A surface that mixes nonpolar side chains with lysines, arginine and exposed loop backbone poses an awkward chemical problem: a binder has to displace water from the greasy parts without leaving the neighbouring polar groups unpaired. Such a site is found on the gamma subunit of a bacterial dissimilatory-type sulfite reductase, the target here for a helical minibinder of 63 residues. Every structure is predicted, and every change in binding is computed from those modelled interfaces rather than measured.

Target sequence: MPTLAVEGRSLELNEEGFLVVPETWDDAVAVALAKQEEQLEALTEEHWTVIRFIRQHFLDNQAAPMVRAVCKGTGVPLKRIYELFPSGPAKGACKLAGLPKPDGCV

Starting binder sequence: GPSMRDIRLLKKFLRKYEFLQKRQLSLGQLDIMHDIVKEVEDPEIKEFLEELWEEVQDRVFND

Folding the sequences together gives this model.
Amino acid sequence: MPTLAVEGRSLELNEEGFLVVPETWDDAVAVALAKQEEQLEALTEEHWTVIRFIRQHFLDNQAAPMVRAVCKGTGVPLKRIYELFPSGPAKGACKLAGLPKPDGCV
Amino acid sequence: GPSMRDIRLLKKFLRKYEFLQKRQLSLGQLDIMHDIVKEVEDPEIKEFLEELWEEVQDRVFND
Repeated sequence: MPTLAVEGRSLELNEEGFLVVPETWDDAVAVALAKQEEQLEALTEEHWTVIRFIRQHFLDNQAAPMVRAVCKGTGVPLKRIYELFPSGPAKGACKLAGLPKPDGCV
Repeated sequence: GPSMRDIRLLKKFLRKYEFLQKRQLSLGQLDIMHDIVKEVEDPEIKEFLEELWEEVQDRVFND
């Protein structure tokens, strides 16, 4: 079972790097995930804008936001989201926001 | 000509691209479309899909 070490805690990740227990997420977890899973040395203010929007949407709706909601809610265009999160909004930004992997199937 | 694998990938991309007429995309659907662009080996099909992928990205945030 992959793990993430954060400030003396050892948190479980699934095989794709998503946090197993979403309730354990905090800012330090996001920073650690960024380094370990996405090779991002630091999260800028623009990264946090996207991460916090996705996290809040998940807390409110128990689901990941649709792509248009992310772009309109943050003011960040999709091309920029791919620059900020090279793994994309699902495998990148949602992962760093501590969500379960978003369902891509219809 | 292009392989049968690349033709199947092209068709899969185009079906999702056509779905964009409803203007609703999940984050997972975007991941799949982007993965297809990366997986296609035929250079002409790849170039075509890259152009459509740019259009998808522009349409989602359309000015």

Each mutant is made from, and compared with, the best design up to that point, called the current lead. The first lead is the starting design, which cannot be placed on the target with confidence.

V60I, in helix 3 of the binder, gives a comparable predicted binder and is not kept. The swap enlarges a branched side chain by one carbon, but neither version docks reliably enough for its contacts to be read.

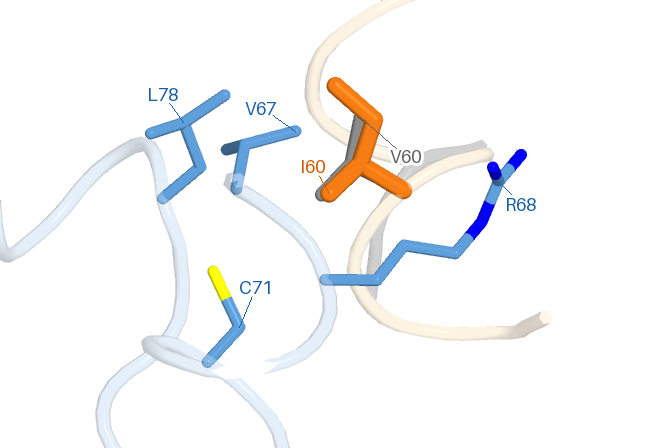
V60I near target Val67, Arg68, Cys71 and Leu78, with the old side chain gray, the new one orange and target residues blue. Only one of the repeated predictions is pictured each time, with dashes for its possible hydrogen bonds; a bond that most other predictions lack is treated as absent in the text.

L27T, in helix 2, makes a poorer predicted binder, so leucine stays. Threonine is smaller, more polar and less suited to a helix. Any of these properties could matter, but with both placements uncertain, no contact explains the loss.

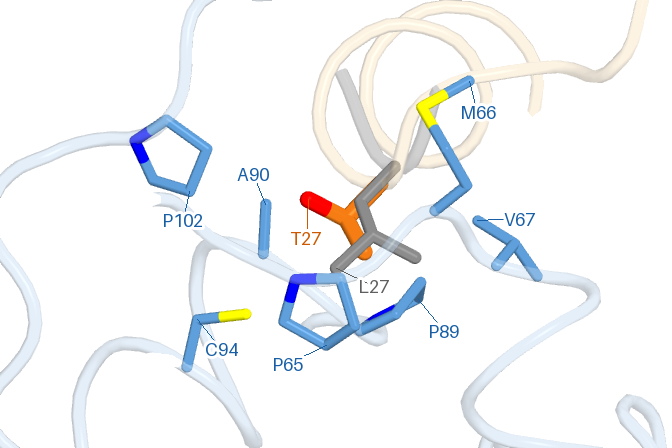
L27T among target Pro65, Val67, Pro89 and Ala90.

D35E + D58L is neither a better nor a poorer predicted binder, and the starting design remains the lead. This mutant does adopt a definite position, in which binder Glu35 in helix 2 forms a salt bridge with target Lys91. Binder Leu58, in helix 3, finds no lasting partner.

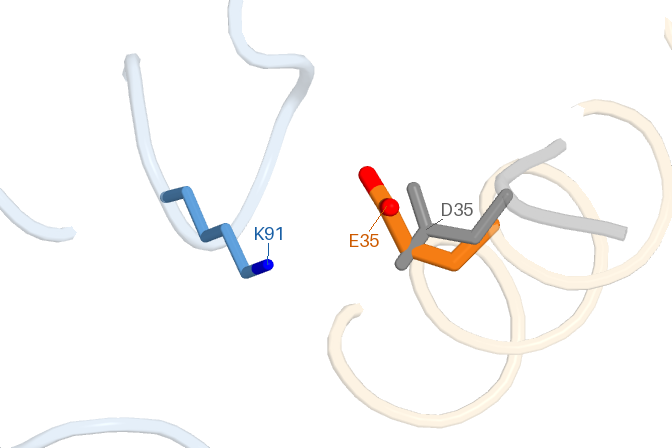
D35E beside target Lys91.

Q24D produces a far better predicted binder and becomes the current lead. Whereas the glutamine version has no reliable placement, Asp24, in the binder loop between helices 1 and 2, rests against target Met66 and Arg68 and hydrogen-bonds to the Arg68 backbone. A short carboxylate is a good acceptor for a backbone NH, and its charge suits these basic surroundings, so it plausibly anchors the loop.

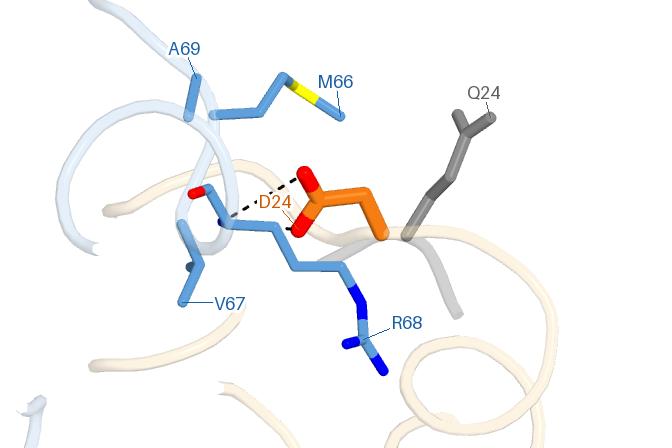
Q24D alongside target Met66, Val67, Arg68 and Ala69.

With I32Y + D58E, the design is about as good a predicted binder as before, and neither swap is retained. Binder Ile32 in helix 2 has no consistent contact, and tyrosine there only grazes target Gly104. Binder Glu58 preserves the salt bridge that aspartate makes with target Lys79, suggesting that either acid can reach it. Elsewhere, binder Phe61 loses touch with target Cys71.

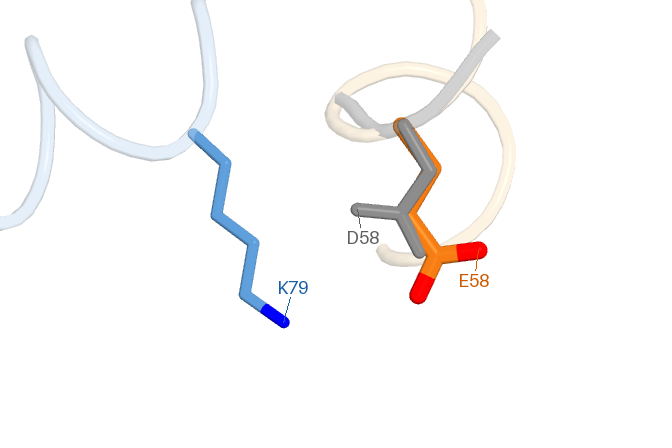
D58E beside target Lys79.

F61L, in helix 3, yields a similar predicted binder and leaves the lead unchanged. The phenylalanine lies against target Val67, Arg68, Cys71 and Leu78, while leucine reaches only Cys71. Because shedding that packing costs so little, the aromatic ring appears to contribute less than its footprint would suggest.

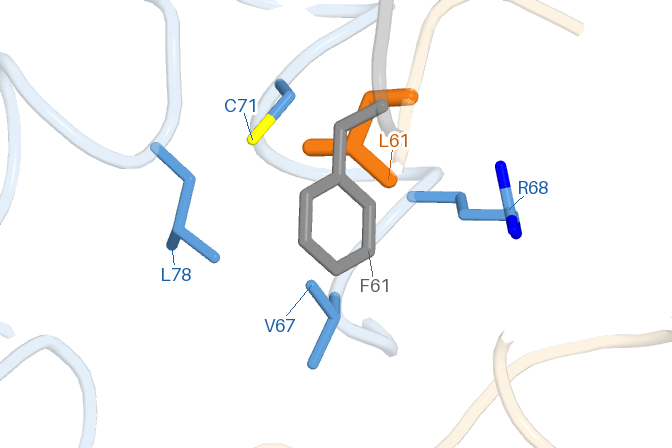
F61L with target Val67, Arg68, Cys71 and Leu78.

Q29V + L30F is a far poorer predicted binder and is dropped. In helix 2, binder position 29 shifts its contact from target Cys105 to Gly104. Binder Leu30 nestles among target Val67, Leu78 and Tyr82; phenylalanine still meets Val67 and Leu78 but engages Tyr82 through a hydrogen bond from its own backbone.

New contacts form with target Val106 and Gly88, yet the backbones of binder Leu20 and Arg23 lose their hydrogen bonds to target Arg68, and binder Leu25 loses its backbone pairing with target Val67. The larger ring may lever the binder out of position, although the two swaps are not separated.

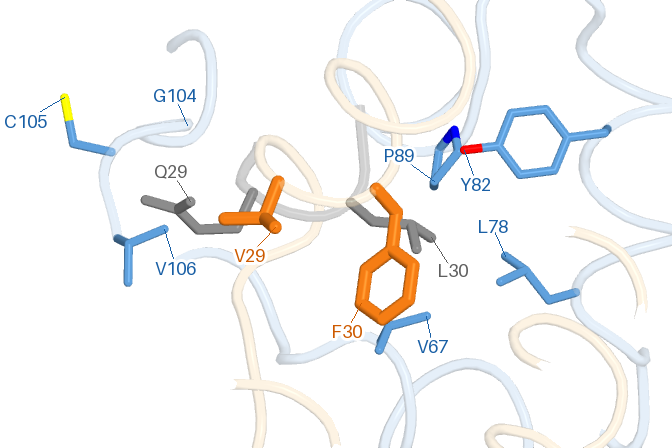
Q29V + L30F with target Val67, Leu78, Tyr82, Gly104 and Cys105.

L27F + V56I also gives a much poorer predicted binder, and the current lead stands. Binder Leu27 occupies a nonpolar pocket formed by target Val67, Val70, Pro89 and Ala90. Phenylalanine keeps these neighbours and extends to target Cys94, while binder Asp31 loses its packing against target Ala90. Binder position 56 in helix 3 only brushes target Leu78 with either side chain. Crowding by the ring is therefore the likelier cause, though an effect of V56I cannot be excluded.

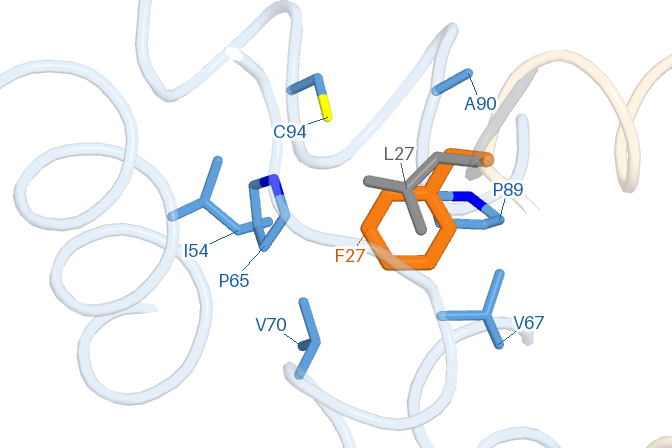
L27F among target Val67, Val70, Pro89, Ala90 and Cys94.

The mutant R23V + L30K is a far poorer predicted binder and is set aside. In the lead, the backbone of binder loop residue Arg23 hydrogen-bonds to target Arg68, and binder Leu30 covers target Val67, Leu78 and Tyr82. The mutant no longer settles into a dependable position. Burying a lysine charge against that nonpolar patch would be costly, and valine might also alter the shape of the loop.

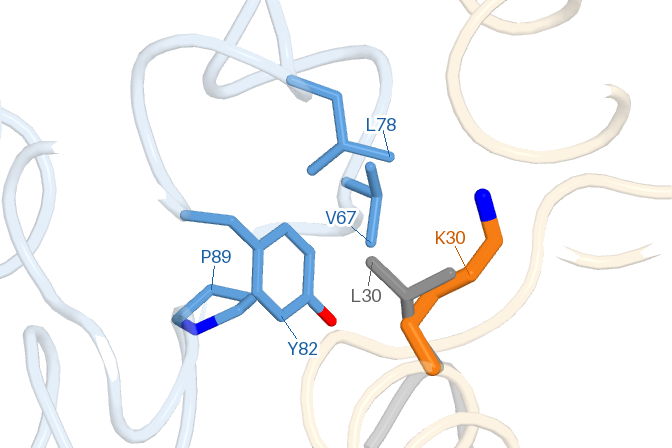
L30K near target Val67, Leu78, Tyr82 and Pro89.

D24T + F61I makes a much poorer predicted binder and is not carried forward. Its placement is uncertain, so the contacts that binder Asp24 and Phe61 make around target Arg68 have no clear replacements. Since leucine is tolerated at position 61 and Q24D alone has a large effect, suspicion falls mainly on the loss of the loop carboxylate.

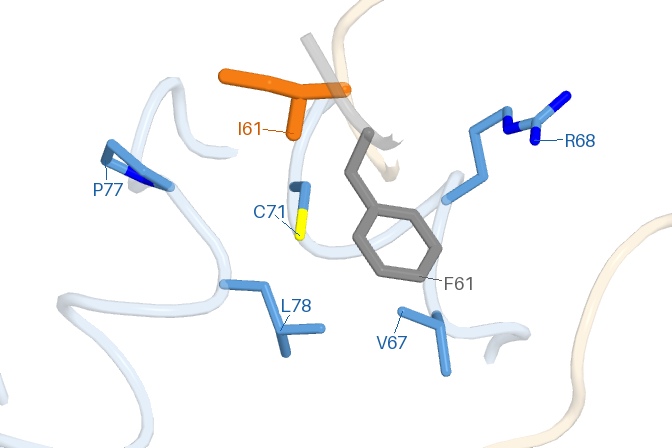
F61I near target Val67, Arg68, Cys71 and Leu78.

L30I + F61D is a better predicted binder, and both swaps pass into the current lead. Binder Ile30 stays against target Val67 and Leu78 but leaves Tyr82, which now hydrogen-bonds to binder Asp31. Binder Asp61 trades the ring's broad packing for contact with target Pro77 and a hydrogen bond to the Leu78 backbone. Backbone NH groups at the start of a helix often lack partners, which makes this a natural place for a carboxylate.

Binder Asp24 also gains a hydrogen bond to the backbone of target Ala69, and target Arg68 gains packing from binder Leu20 while losing its bond to the backbone of binder Val60. Neither swap can be credited alone.

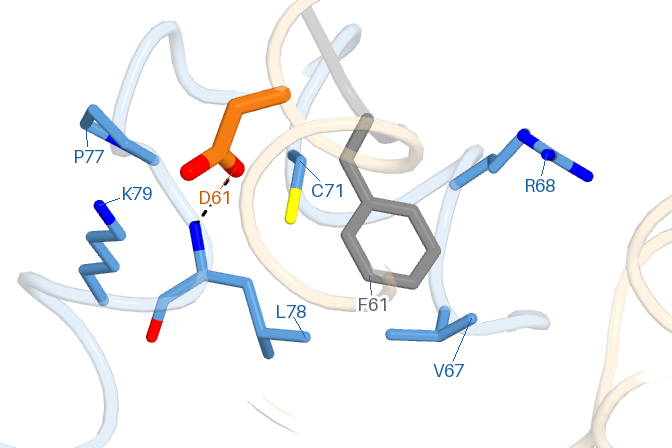
F61D with target Cys71, Pro77, Leu78 and Lys79.

R23Q + D31F results in a far poorer predicted binder and is discarded. Binder position 23 keeps its backbone hydrogen bond to target Arg68, so the larger change is in helix 2. There, binder Asp31 fits against the target stretch from Gly88 to Lys91, hydrogen-bonding to Tyr82 and to the backbones of Ala90 and Lys91. Phenylalanine cannot make those bonds and instead leans on target Lys91 and Cys105. The salt bridge from binder Asp35 to target Lys91 also disappears. Loss of this polar network probably explains much of the decline.

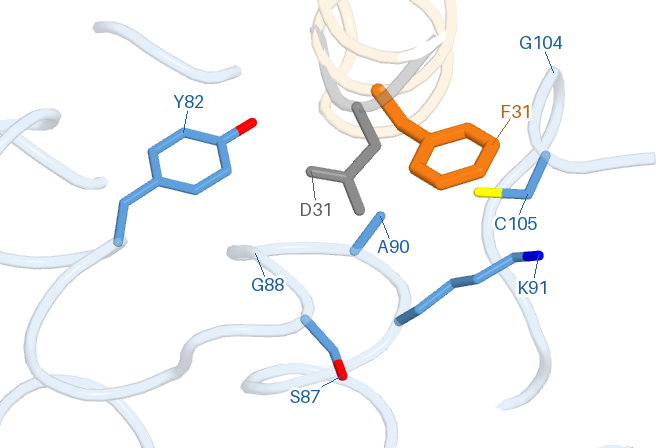
D31F with target Tyr82, Gly88, Ala90, Lys91 and Cys105.

L27P + D35L is likewise a much poorer predicted binder, leaving the lead as it is. Binder Pro27 remains in the nonpolar pocket, losing target Val70 and reaching Ala64 and Cys94, but proline constrains the backbone and may distort the start of helix 2. Consistent with that, binder Asp24 loses its contacts with target Val67 and Ala69. Binder Leu35 also forfeits the salt bridge to target Lys91, so either swap could contribute.

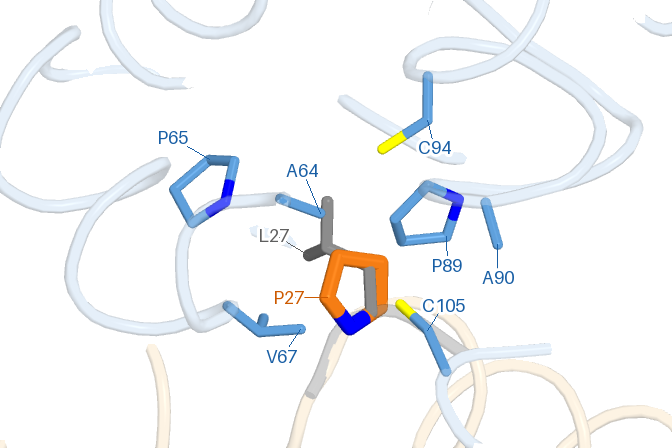
L27P among target Ala64, Val67, Pro89, Ala90 and Cys94.

L20F, in helix 1, gives a roughly equivalent predicted binder and does not replace the lead. Both side chains lie against target Arg68. In the mutant, that arginine loses its hydrogen bonds to the binder backbone at positions 20 and 23, forms a salt bridge with binder Asp24 and sits near the like charge of binder Arg59. These gains and losses may roughly cancel.

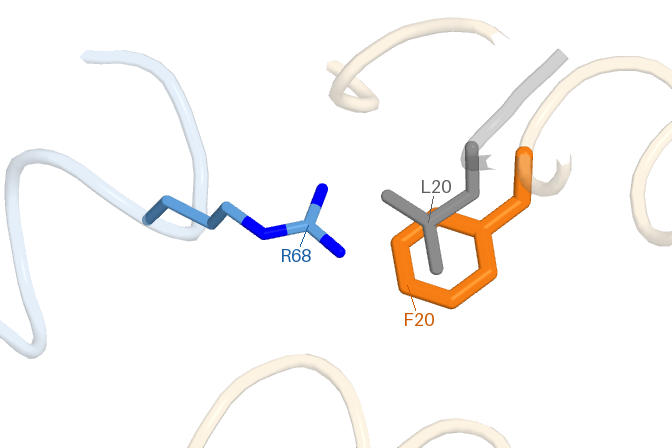
L20F beside target Arg68.

After I32V, the design is no better or poorer a predicted binder, and isoleucine is retained. Valine touches target Cys105, whereas isoleucine has no regular partner. Binder Asp24 meanwhile exchanges its bond to the target Ala69 backbone for a salt bridge with Arg68, with no evident net benefit.

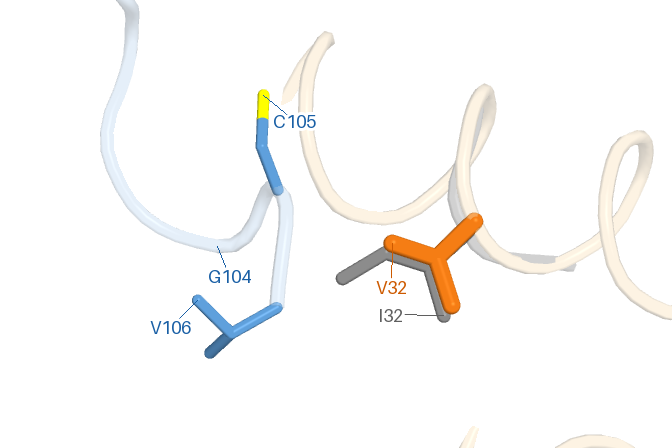
I32V near target Gly104, Cys105 and Val106.

G28I, in helix 2, is a comparable predicted binder and is not adopted. The glycine skims target Ala90 and the stretch from Pro102 to Gly104, while isoleucine makes firmer contact with Ala90 and Pro102. There seems to be room for a side chain here, but little reward for supplying this one.

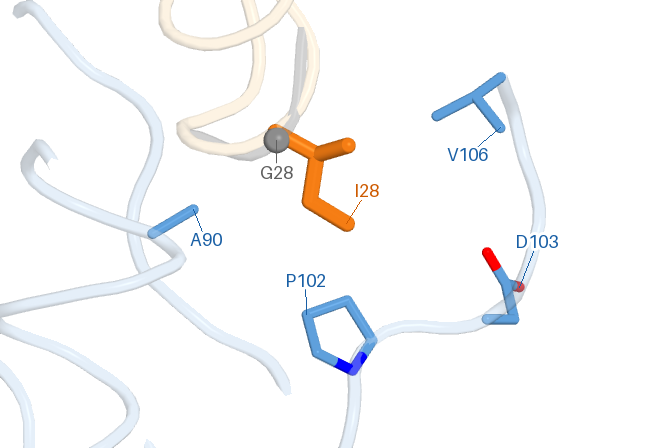
G28I with target Ala90, Pro102, Asp103 and Val106.

F19I + L20F makes a better predicted binder and takes over as the current lead. Binder position 19 in helix 1 has no persistent target contact before or after, and binder Phe20 again lies against target Arg68 without the former backbone hydrogen bond. Farther away, binder Ile30 gains target Pro89 and binder Asp61 gains a hydrogen bond to the target Lys79 backbone, while other contacts lapse, including that of binder Gln57 with target Leu78.

Because L20F alone makes little difference on the same lead, F19I appears to matter, by itself or together with L20F. It may adjust how the binder's helices fit together, but its own contacts do not explain the gain.

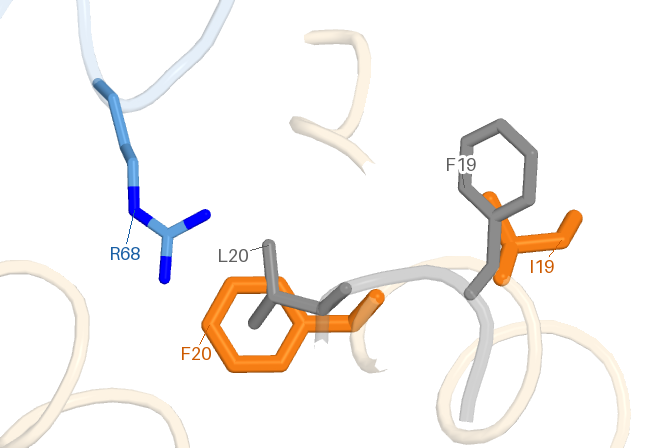
F19I + L20F with target Arg68.

V60I, made on this lead, yields a similar predicted binder, and valine stays. Binder Val60 sits against target Val67, Cys71 and Leu78, and isoleucine keeps those contacts while adding Arg68. The patch appears to accept either branched side chain.

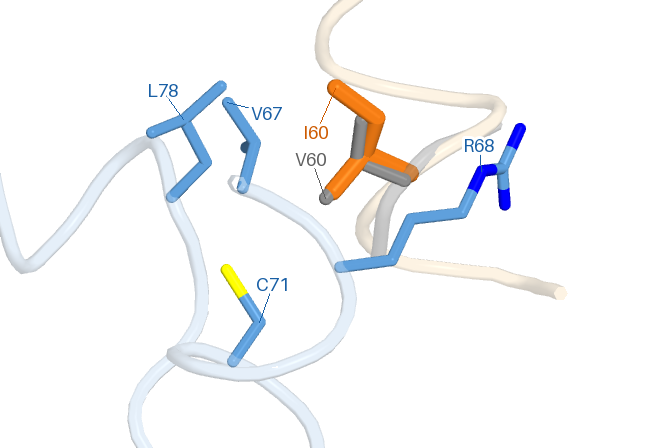
V60I among target Val67, Arg68, Cys71 and Leu78.

D31W + D58W is a poorer predicted binder and is not kept. Binder Trp31 spreads over target Phe18, Ala90, Lys91, Lys101 and Pro102 but lacks the aspartate's hydrogen bonds. Binder Trp58 gives up the salt bridge to target Lys79 without finding another partner. Binder Asp35 also loses target Lys91, and binder Ile30 loses target Leu78 and Pro89. The added nonpolar contact apparently fails to repay these losses, though the share of each swap is unknown.

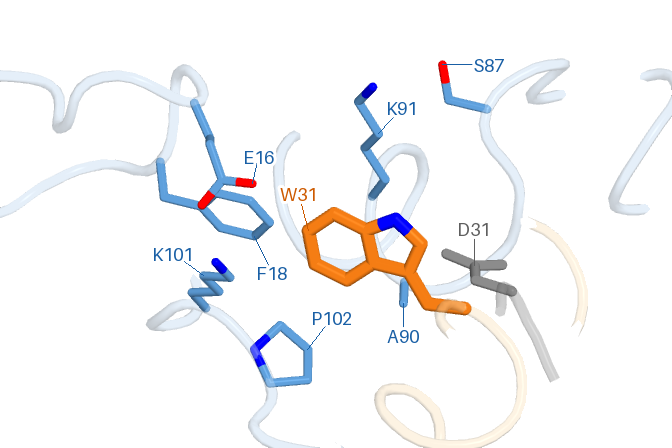
D31W with target Phe18, Ala90, Lys91, Lys101 and Pro102.

The best design overall carries F19I + L20F + Q24D + L30I + F61D. It is a far better predicted binder than the starting design, and its interface is modelled with confidence.

Final binder sequence: GPSMRDIRLLKKFLRKYEIFQKRDLSLGQIDIMHDIVKEVEDPEIKEFLEELWEEVQDRVDND

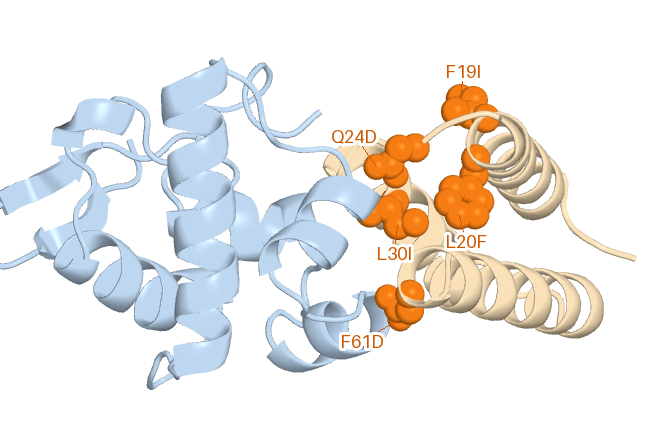
The whole final complex, with the target pale blue, the binder pale orange and side chains that differ from the start as orange spheres.

The predictions favor a binder that places short acidic side chains against the target's exposed backbone. Binder Asp24, bonded to the backbone of target Arg68, has the clearest support because its effect is seen in isolation. Binder Asp31 plays a similar part at target Ala90 and Lys91 while also bonding to Tyr82, and binder Asp61 does so at target Leu78 and Lys79, although the evidence for both comes from paired swaps. Further acids complement the target's positive charges: binder Asp35 pairs with target Lys91, binder Glu54 and Asp58 with target Lys79, and binder Asp63 with target Arg68.

Between these polar anchors, the predictions favor aliphatic side chains of moderate size. Binder Leu27, Ile30 and Val60 gather around target Val67, whose backbone pairs with that of binder Leu25, while binder His34 and Trp53 cover target Tyr82. In helix 1, Ile19 together with Phe20 is preferred, whereas extra contact at binder positions 28, 32 and 60 brings little.

The swaps to avoid, most of them seen only in pairs, are threonine, proline or phenylalanine at binder position 27, lysine or phenylalanine at 30, an aromatic ring at 31, and loss of the acid at 24 or 35. Across the series, predicted binding benefits more from a close aliphatic fit and well-placed carboxylates than from added bulk.